Interviewer: What is the target, and where does the binder sit?

Designer: It is a ferredoxin from Actinomycetes, an iron-sulfur electron carrier. The site is mostly loops, with a hydrophobic patch bordered by acidic residues. All structures and binding effects here come from models, and none is an experimental finding.

Interviewer: The target sequence is MAYVIGASCVDIMDRSCVEECPVDCIYEGERKLYINPAECIDCGACETACPEQAITVDRLAEATFRDDNRRFFEEPLPGRTTPLGTPGGAGGLGPVGVDTPLVNAR

The starting minibinder is PSAEEIERFMADALEELIAAAGRNGAMLEAYLYISERLRRRFPHLSEEEFKYHILAFMRMLKRERRRQ

The two are predicted to dock like this:
Amino acid sequence: MAYVIGASCVDIMDRSCVEECPVDCIYEGERKLYINPAECIDCGACETACPEQAITVDRLAEATFRDDNRRFFEEPLPGRTTPLGTPGGAGGLGPVGVDTPLVNAR
Amino acid sequence: PSAEEIERFMADALEELIAAAGRNGAMLEAYLYISERLRRRFPHLSEEEFKYHILAFMRMLKRERRRQ
């Protein structure tokens, strides 16, 4: 079970959740942050930290955004040929700088 | 086991990890490492106690790496 960053993050990207994530599993798109569900340890620190209340636990999250957060890592992003997969942490990778098609269309 | 015994174990593990991994070790790998060691050393900790010590460890490790 993981946490999901939803629509309230789009065009805000407060980043308090990034600071609080103990395993650095929160990645930066252009307009929204994304949690890698394969790396998340279910601690909930990100949900508490987000002033926009954009983050909810997986089973309570809106299905569209739950699926989209997963696809950010499992499908090639615009302009790329390979998925990000499970990089092992955002700190080593740095900002991704692009969003999923769903977020781009908003 | 006492809180002091657990805290000493975790502090020793933190120092070992910092010395071995340096600033570039993946945080998820550190999480997996310490959670397995804690479960093995103190198998009867409640889930709440286990999570508490693991998260405290990870916060300290993250702070240490930011200082570097």

How do they meet?

Designer: The binder's second helix rests Met27, Leu28 and Tyr31 on target Val23. Its third sets Leu55 and Met58 against target Pro22, while Lys62 and Arg66 reach the acidic border.

Interviewer: For the first step, predict which way the binder replacements Met27→His/Met58→Val/Lys62→Val shift affinity.

Designer: Downward; affinity likely drops sharply, and the model cannot place the binder reliably. Both methionines covered the patch, while Lys62 paired with target Asp24 and hydrogen-bonded to the backbone of Val18 and Cys21. Valine's side chain can do neither.

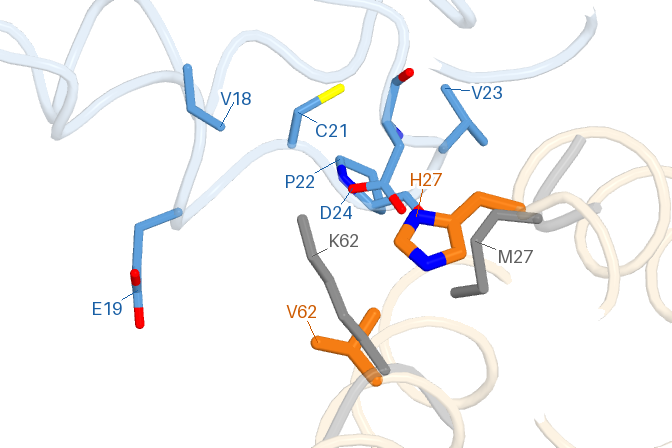
Met27→His/Lys62→Val overlaid on the earlier pose near target Val18, Cys21, Val23 and Asp24, with old side chains gray, new ones orange and target residues blue. Only one of the repeated predictions is pictured each time, with dashes for its possible hydrogen bonds; some don't hold up in repeat predictions, and the text doesn't count them.

Interviewer: Should Leu28→Tyr/Leu55→His/Met58→Trp be avoided?

Designer: Yes, predicted binding falls steeply, with no dependable pose. Leu28 touched target Val23 and Glu39, Leu55 touched Pro22 and Cys43, and Met58 touched Pro22. Rigid rings may fit these places poorly in combination.

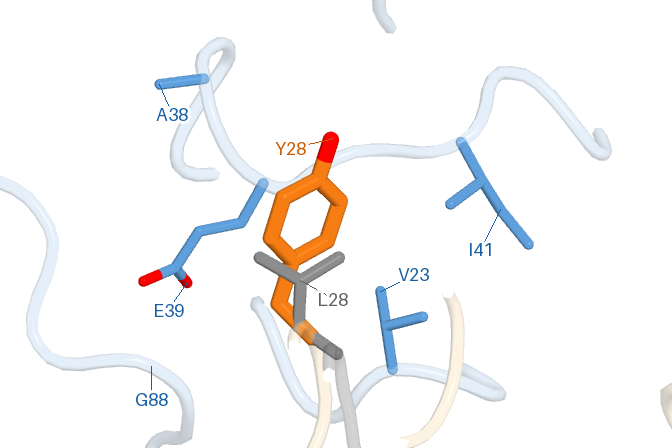
Leu28→Tyr beside target Val23, Glu39 and Ile41.

Interviewer: Is the effect of Leu14→Ala/Ser35→Ala positive, negative or null?

Designer: Essentially null, as modelled. Neither position, in the first and second helices respectively, holds a lasting target contact before or after. The starting design remains the incumbent, our best so far.

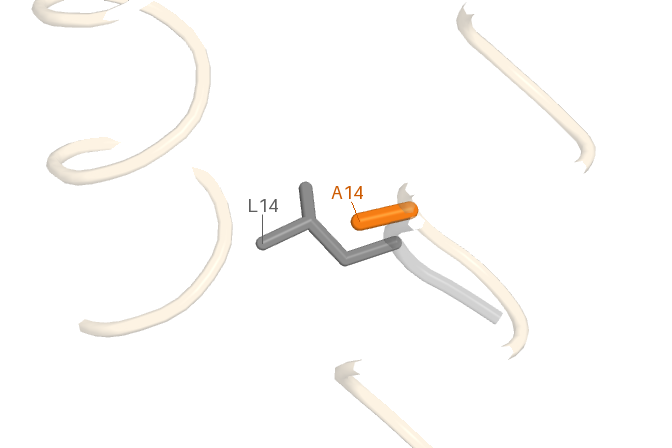
Leu14→Ala, with no target residue near enough to draw.

Interviewer: So if I introduce Ala26→Ser/Tyr31→Asp, does binding go down?

Designer: Yes, it is predicted to drop heavily, and the placement becomes uncertain. Loop residue Ala26 only grazed target Gly88, but Tyr31 covered Val23 and Ile41. A short, charged aspartate seems ill suited to those greasy side chains.

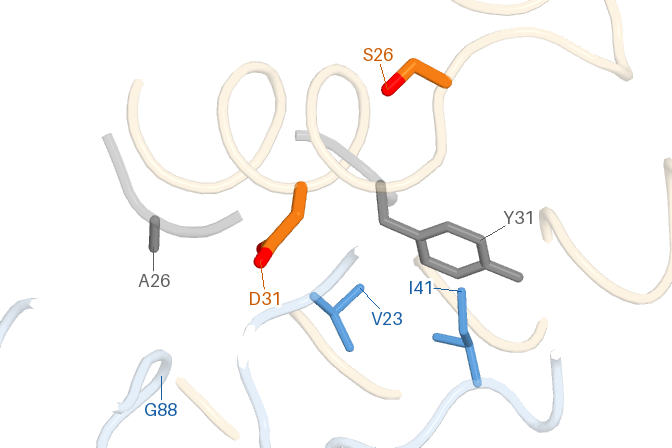
Ala26→Ser/Tyr31→Asp near target Val23, Ile41 and Gly88.

Interviewer: Which way does Tyr31→Ala/Lys51→Tyr move affinity?

Designer: Far downward, the model says, without settling on a pose. Lys51, in the third helix, merely brushed target Asp42. I suspect the lost Tyr31 ring matters more, since alanine cannot span Val23 and Ile41.

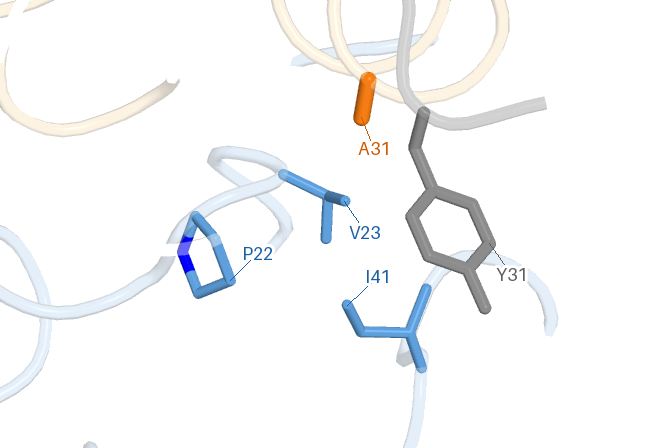
Tyr31→Ala beside target Pro22, Val23 and Ile41.

Interviewer: Should I avoid Tyr31→Thr/Arg66→Trp?

Designer: Yes, expect much weaker binding; no trustworthy arrangement emerges. Threonine offers little of the ring's surface, and tryptophan cannot replace Arg66's salt bridge with target Glu19. Either could be responsible.

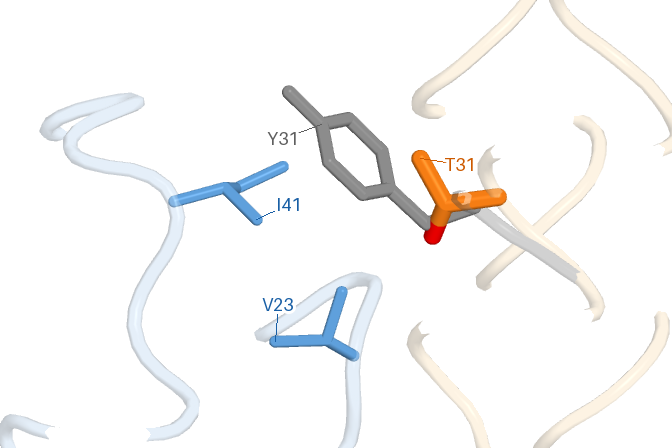
Tyr31→Thr facing target Val23 and Ile41.

Interviewer: Is Ala26→Glu/Leu28→Pro/Lys62→Glu positive, negative or null?

Designer: Strongly negative in the prediction, with the docking unresolved. Glutamate at binder position 62 may repel target Asp24, lysine's former partner. Proline could also distort the second helix where Leu28 met Val23.

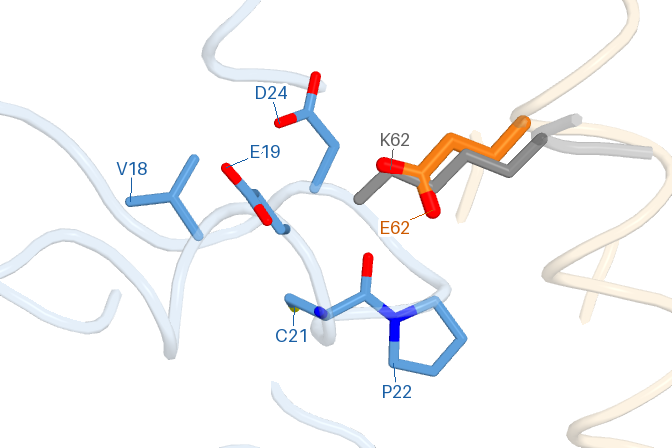
Lys62→Glu near target Val18, Glu19, Cys21 and Asp24.

Interviewer: With Ala26→Glu/Met27→Ile, does binding go down?

Designer: Yes, computed binding drops, and the pose is doubtful. Branched isoleucine may not lie on target Val23 as flexible methionine did, and glutamate brings negative charge toward an already acidic surface.

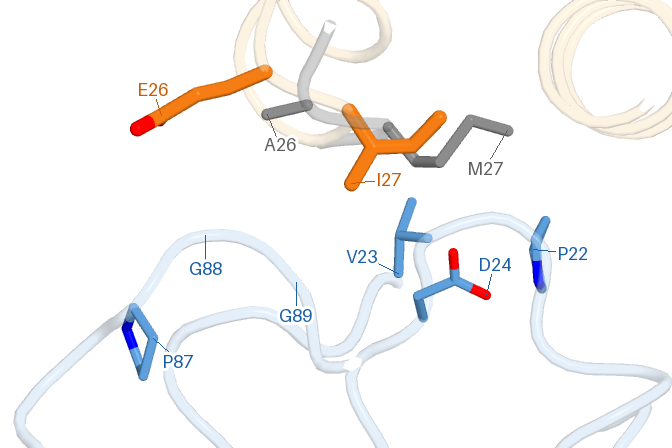
Ala26→Glu/Met27→Ile near target Val23, Asp24 and Gly88.

Interviewer: Predict the direction for Ala26→Leu/Lys62→Val/Arg66→Val.

Designer: Downward; affinity likely drops, and no clear placement survives. The valines give up the salt bridges to target Asp24 and Glu19, along with lysine's hydrogen bonds. That is a plausible cause, though the larger loop residue may contribute.

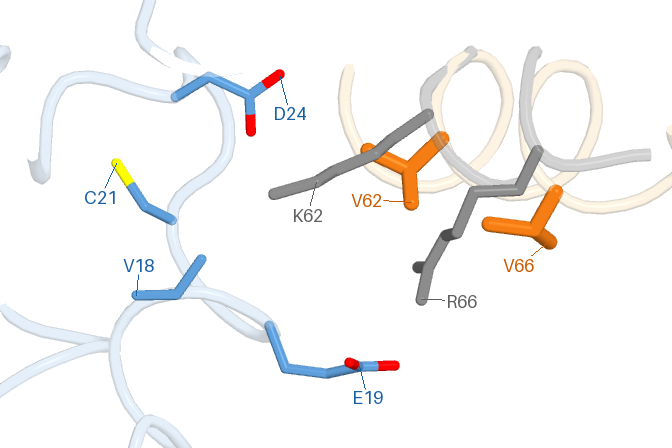
Lys62→Val/Arg66→Val overlaid on the earlier pose near target Val18, Glu19, Cys21 and Asp24.

Interviewer: Is Met27→Lys/Leu55→Phe something to avoid?

Designer: Yes, modelled binding falls a long way, leaving the geometry uncertain. Lysine puts a charge where methionine covered target Val23, and phenylalanine may be too bulky for leucine's place against Pro22 and Cys43.

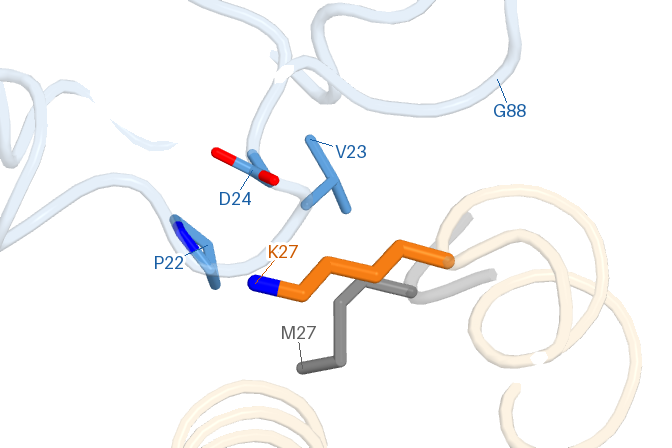
Met27→Lys beside target Pro22, Val23 and Asp24.

Interviewer: Positive, negative or null for Leu28→Asn/Met58→Ile?

Designer: Negative, by prediction, and without a reliable pose. Asparagine offers target Val23 less surface than leucine did, while isoleucine may lack methionine's reach toward Pro22.

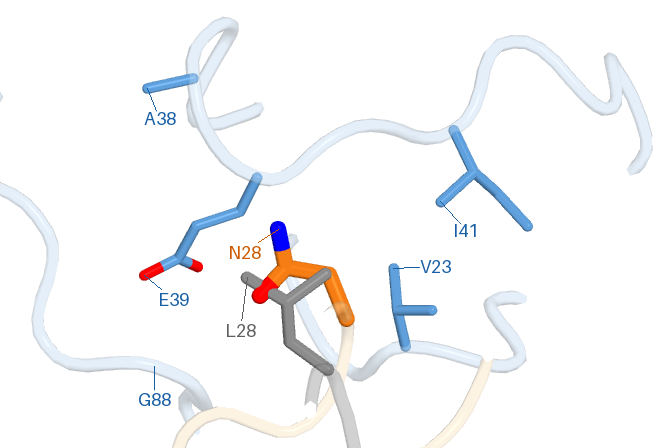
Leu28→Asn near target Val23, Glu39 and Ile41.

Interviewer: If I introduce Leu28→Ile/Tyr31→Phe/Arg66→Asn, does binding drop?

Designer: Yes, it is expected to, and the model is unsure where the binder sits. The first two replacements keep hydrophobic groups for target Val23, but alter branching and remove a hydroxyl. Asparagine also forfeits the Glu19 salt bridge, so the blame cannot be assigned.

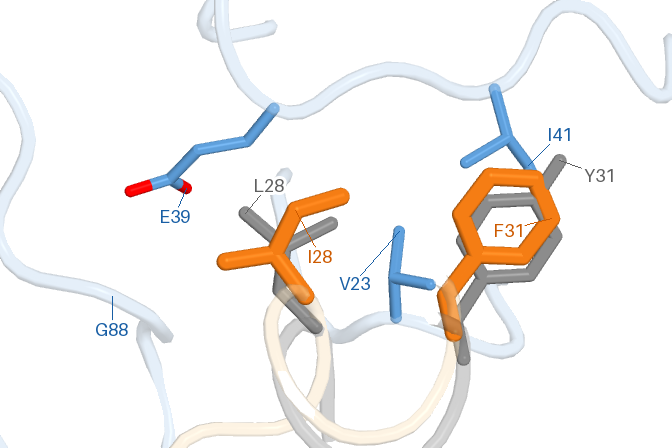
Leu28→Ile/Tyr31→Phe near target Val23, Glu39 and Ile41.

Interviewer: In which direction does Gly25→Phe shift affinity?

Designer: Upward; affinity likely rises greatly, and this becomes the incumbent. The contacts don't explain it: neither residue steadily touches the target, and binder Met58 even loosens its hold on Pro22. Replacing flexible glycine might stabilize the loop leading into the second helix.

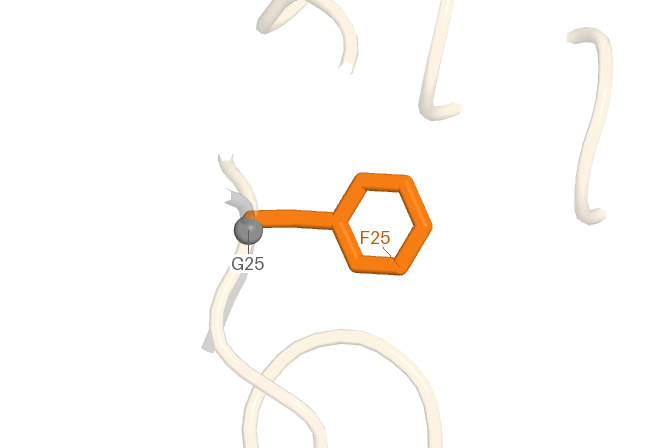
Gly25→Phe, with no target residue close enough to show.

Interviewer: Should Leu28→Phe/Met58→Phe/Gln68→Asn be avoided?

Designer: Yes, predicted binding is far below the incumbent's. Yet Phe28 keeps target Val23 and Glu39 and adds packing and a backbone hydrogen bond with Gly88, which binder Ala26 now also presses against. Position 58 skims Pro22 before and after, and the terminal residue stays clear. The added contacts leave the loss unexplained.

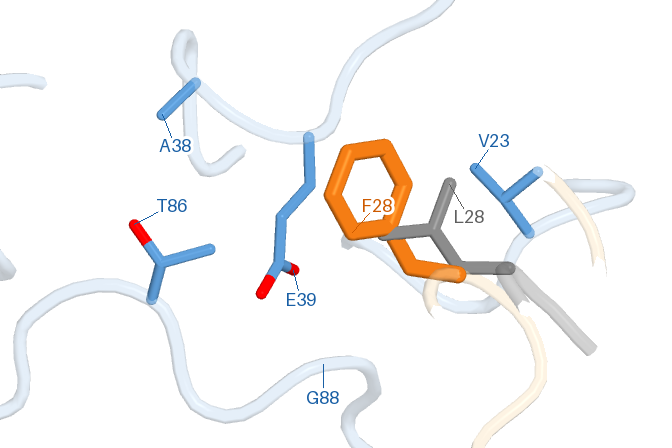
Leu28→Phe among target Val23, Glu39, Thr86 and Gly88.

Interviewer: Is the effect of Leu28→His/Tyr52→Glu positive, negative or null?

Designer: Positive, as computed, giving a new incumbent that retains Phe25. His28 keeps leucine's partners, and its polar ring may suit the boundary between target Val23 and Glu39. Position 52, in the third helix, has no steady contact either way, but could contribute indirectly.

Elsewhere, binder Ala26 packs against Gly88, Met27 forms a backbone hydrogen bond with it, and Met58 regains Pro22. In exchange, Leu55 leaves Cys43, and Asp24 loses both Met27's packing and Lys62's salt bridge.

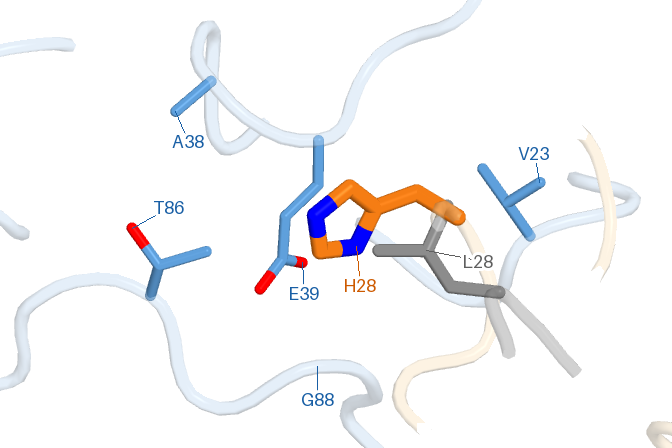
Leu28→His among target Val23, Glu39, Thr86 and Gly88.

Interviewer: So if I introduce Arg59→Asn/Arg65→Leu, does binding go down?

Designer: Yes, drastically in the model, which no longer finds a convincing pose. Both sit in the third helix. Arg65 had no regular partner, but Arg59 bound target Glu20 through a salt bridge and a hydrogen bond to its backbone, and lay against Pro22. Short, neutral asparagine probably cannot do all that.

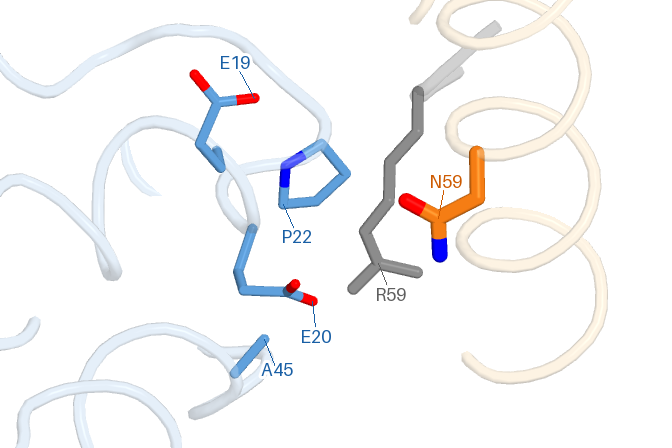
Arg59→Asn near target Glu19, Glu20 and Pro22.

Interviewer: Predict which way Ala26→Pro/Leu32→Tyr/Met60→Glu shifts affinity.

Designer: Upward; affinity likely rises, so all three are kept. In the second helix, Tyr32 reaches target Ile41, which leucine did not, apparently widening the hydrophobic cover. Pro26 touches Gly88 more lightly than alanine but may stiffen the loop. Position 60, in the third helix, stays off the target. No replacement can take sole credit.

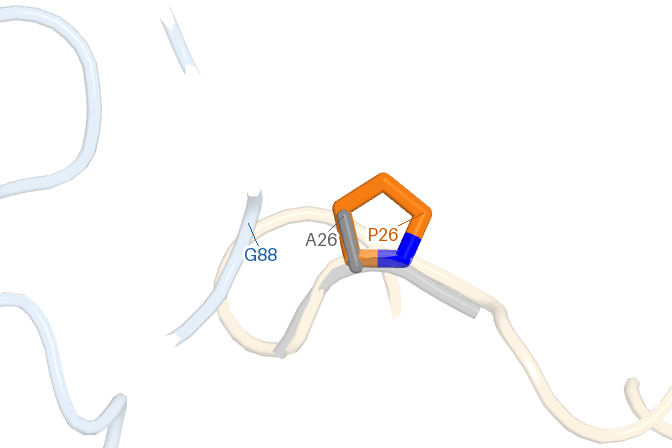
Ala26→Pro beside target Gly88.

Interviewer: Which design comes out best overall?

Designer: This last one, carrying Gly25→Phe/Ala26→Pro/Leu28→His/Leu32→Tyr/Tyr52→Glu/Met60→Glu. It is predicted to bind far better than the start, with a confidently modelled interface.

Its sequence is PSAEEIERFMADALEELIAAAGRNFPMHEAYYYISERLRRRFPHLSEEEFKEHILAFMRELKRERRRQ

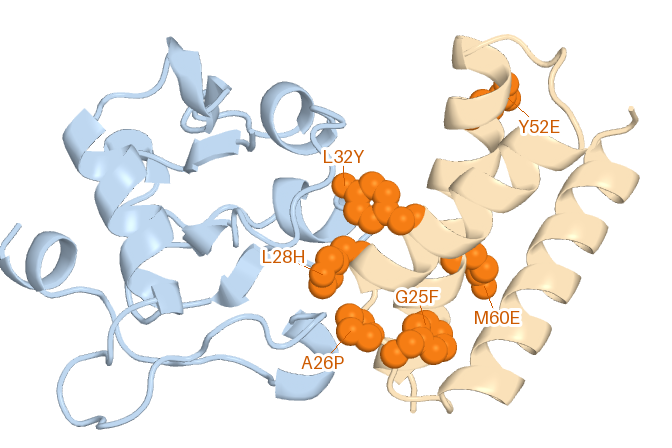
The final complex, with the target pale blue, the binder pale orange and side chains that differ from the start as orange spheres.

Interviewer: What does this target want from a binder?

Designer: The predictions favor close cover of the hydrophobic patch: binder Met27, His28 and Tyr31 on target Val23, both tyrosines, Tyr31 and Tyr32, on Ile41, and Leu55 and Met58 on Pro22. His28 also meets Glu39, and Met27's backbone bonds to Gly88.

Around the patch, they favor long, positive side chains. In the final model, binder Arg59 pairs with target Glu20, Arg63 with Glu19 and Arg66 with Asp24, while Lys62 bonds to the backbone of Val18, Glu19 and Cys21. The binder's loop matters too: Phe25, the only replacement tested alone, brings a large predicted gain without steady contact.

They argue against shrinking Tyr31, putting charges on the patch, enlarging Leu55 or Met58, and removing the positive charges at 59, 62 or 66. Those warnings come from combined replacements, so each is an inference.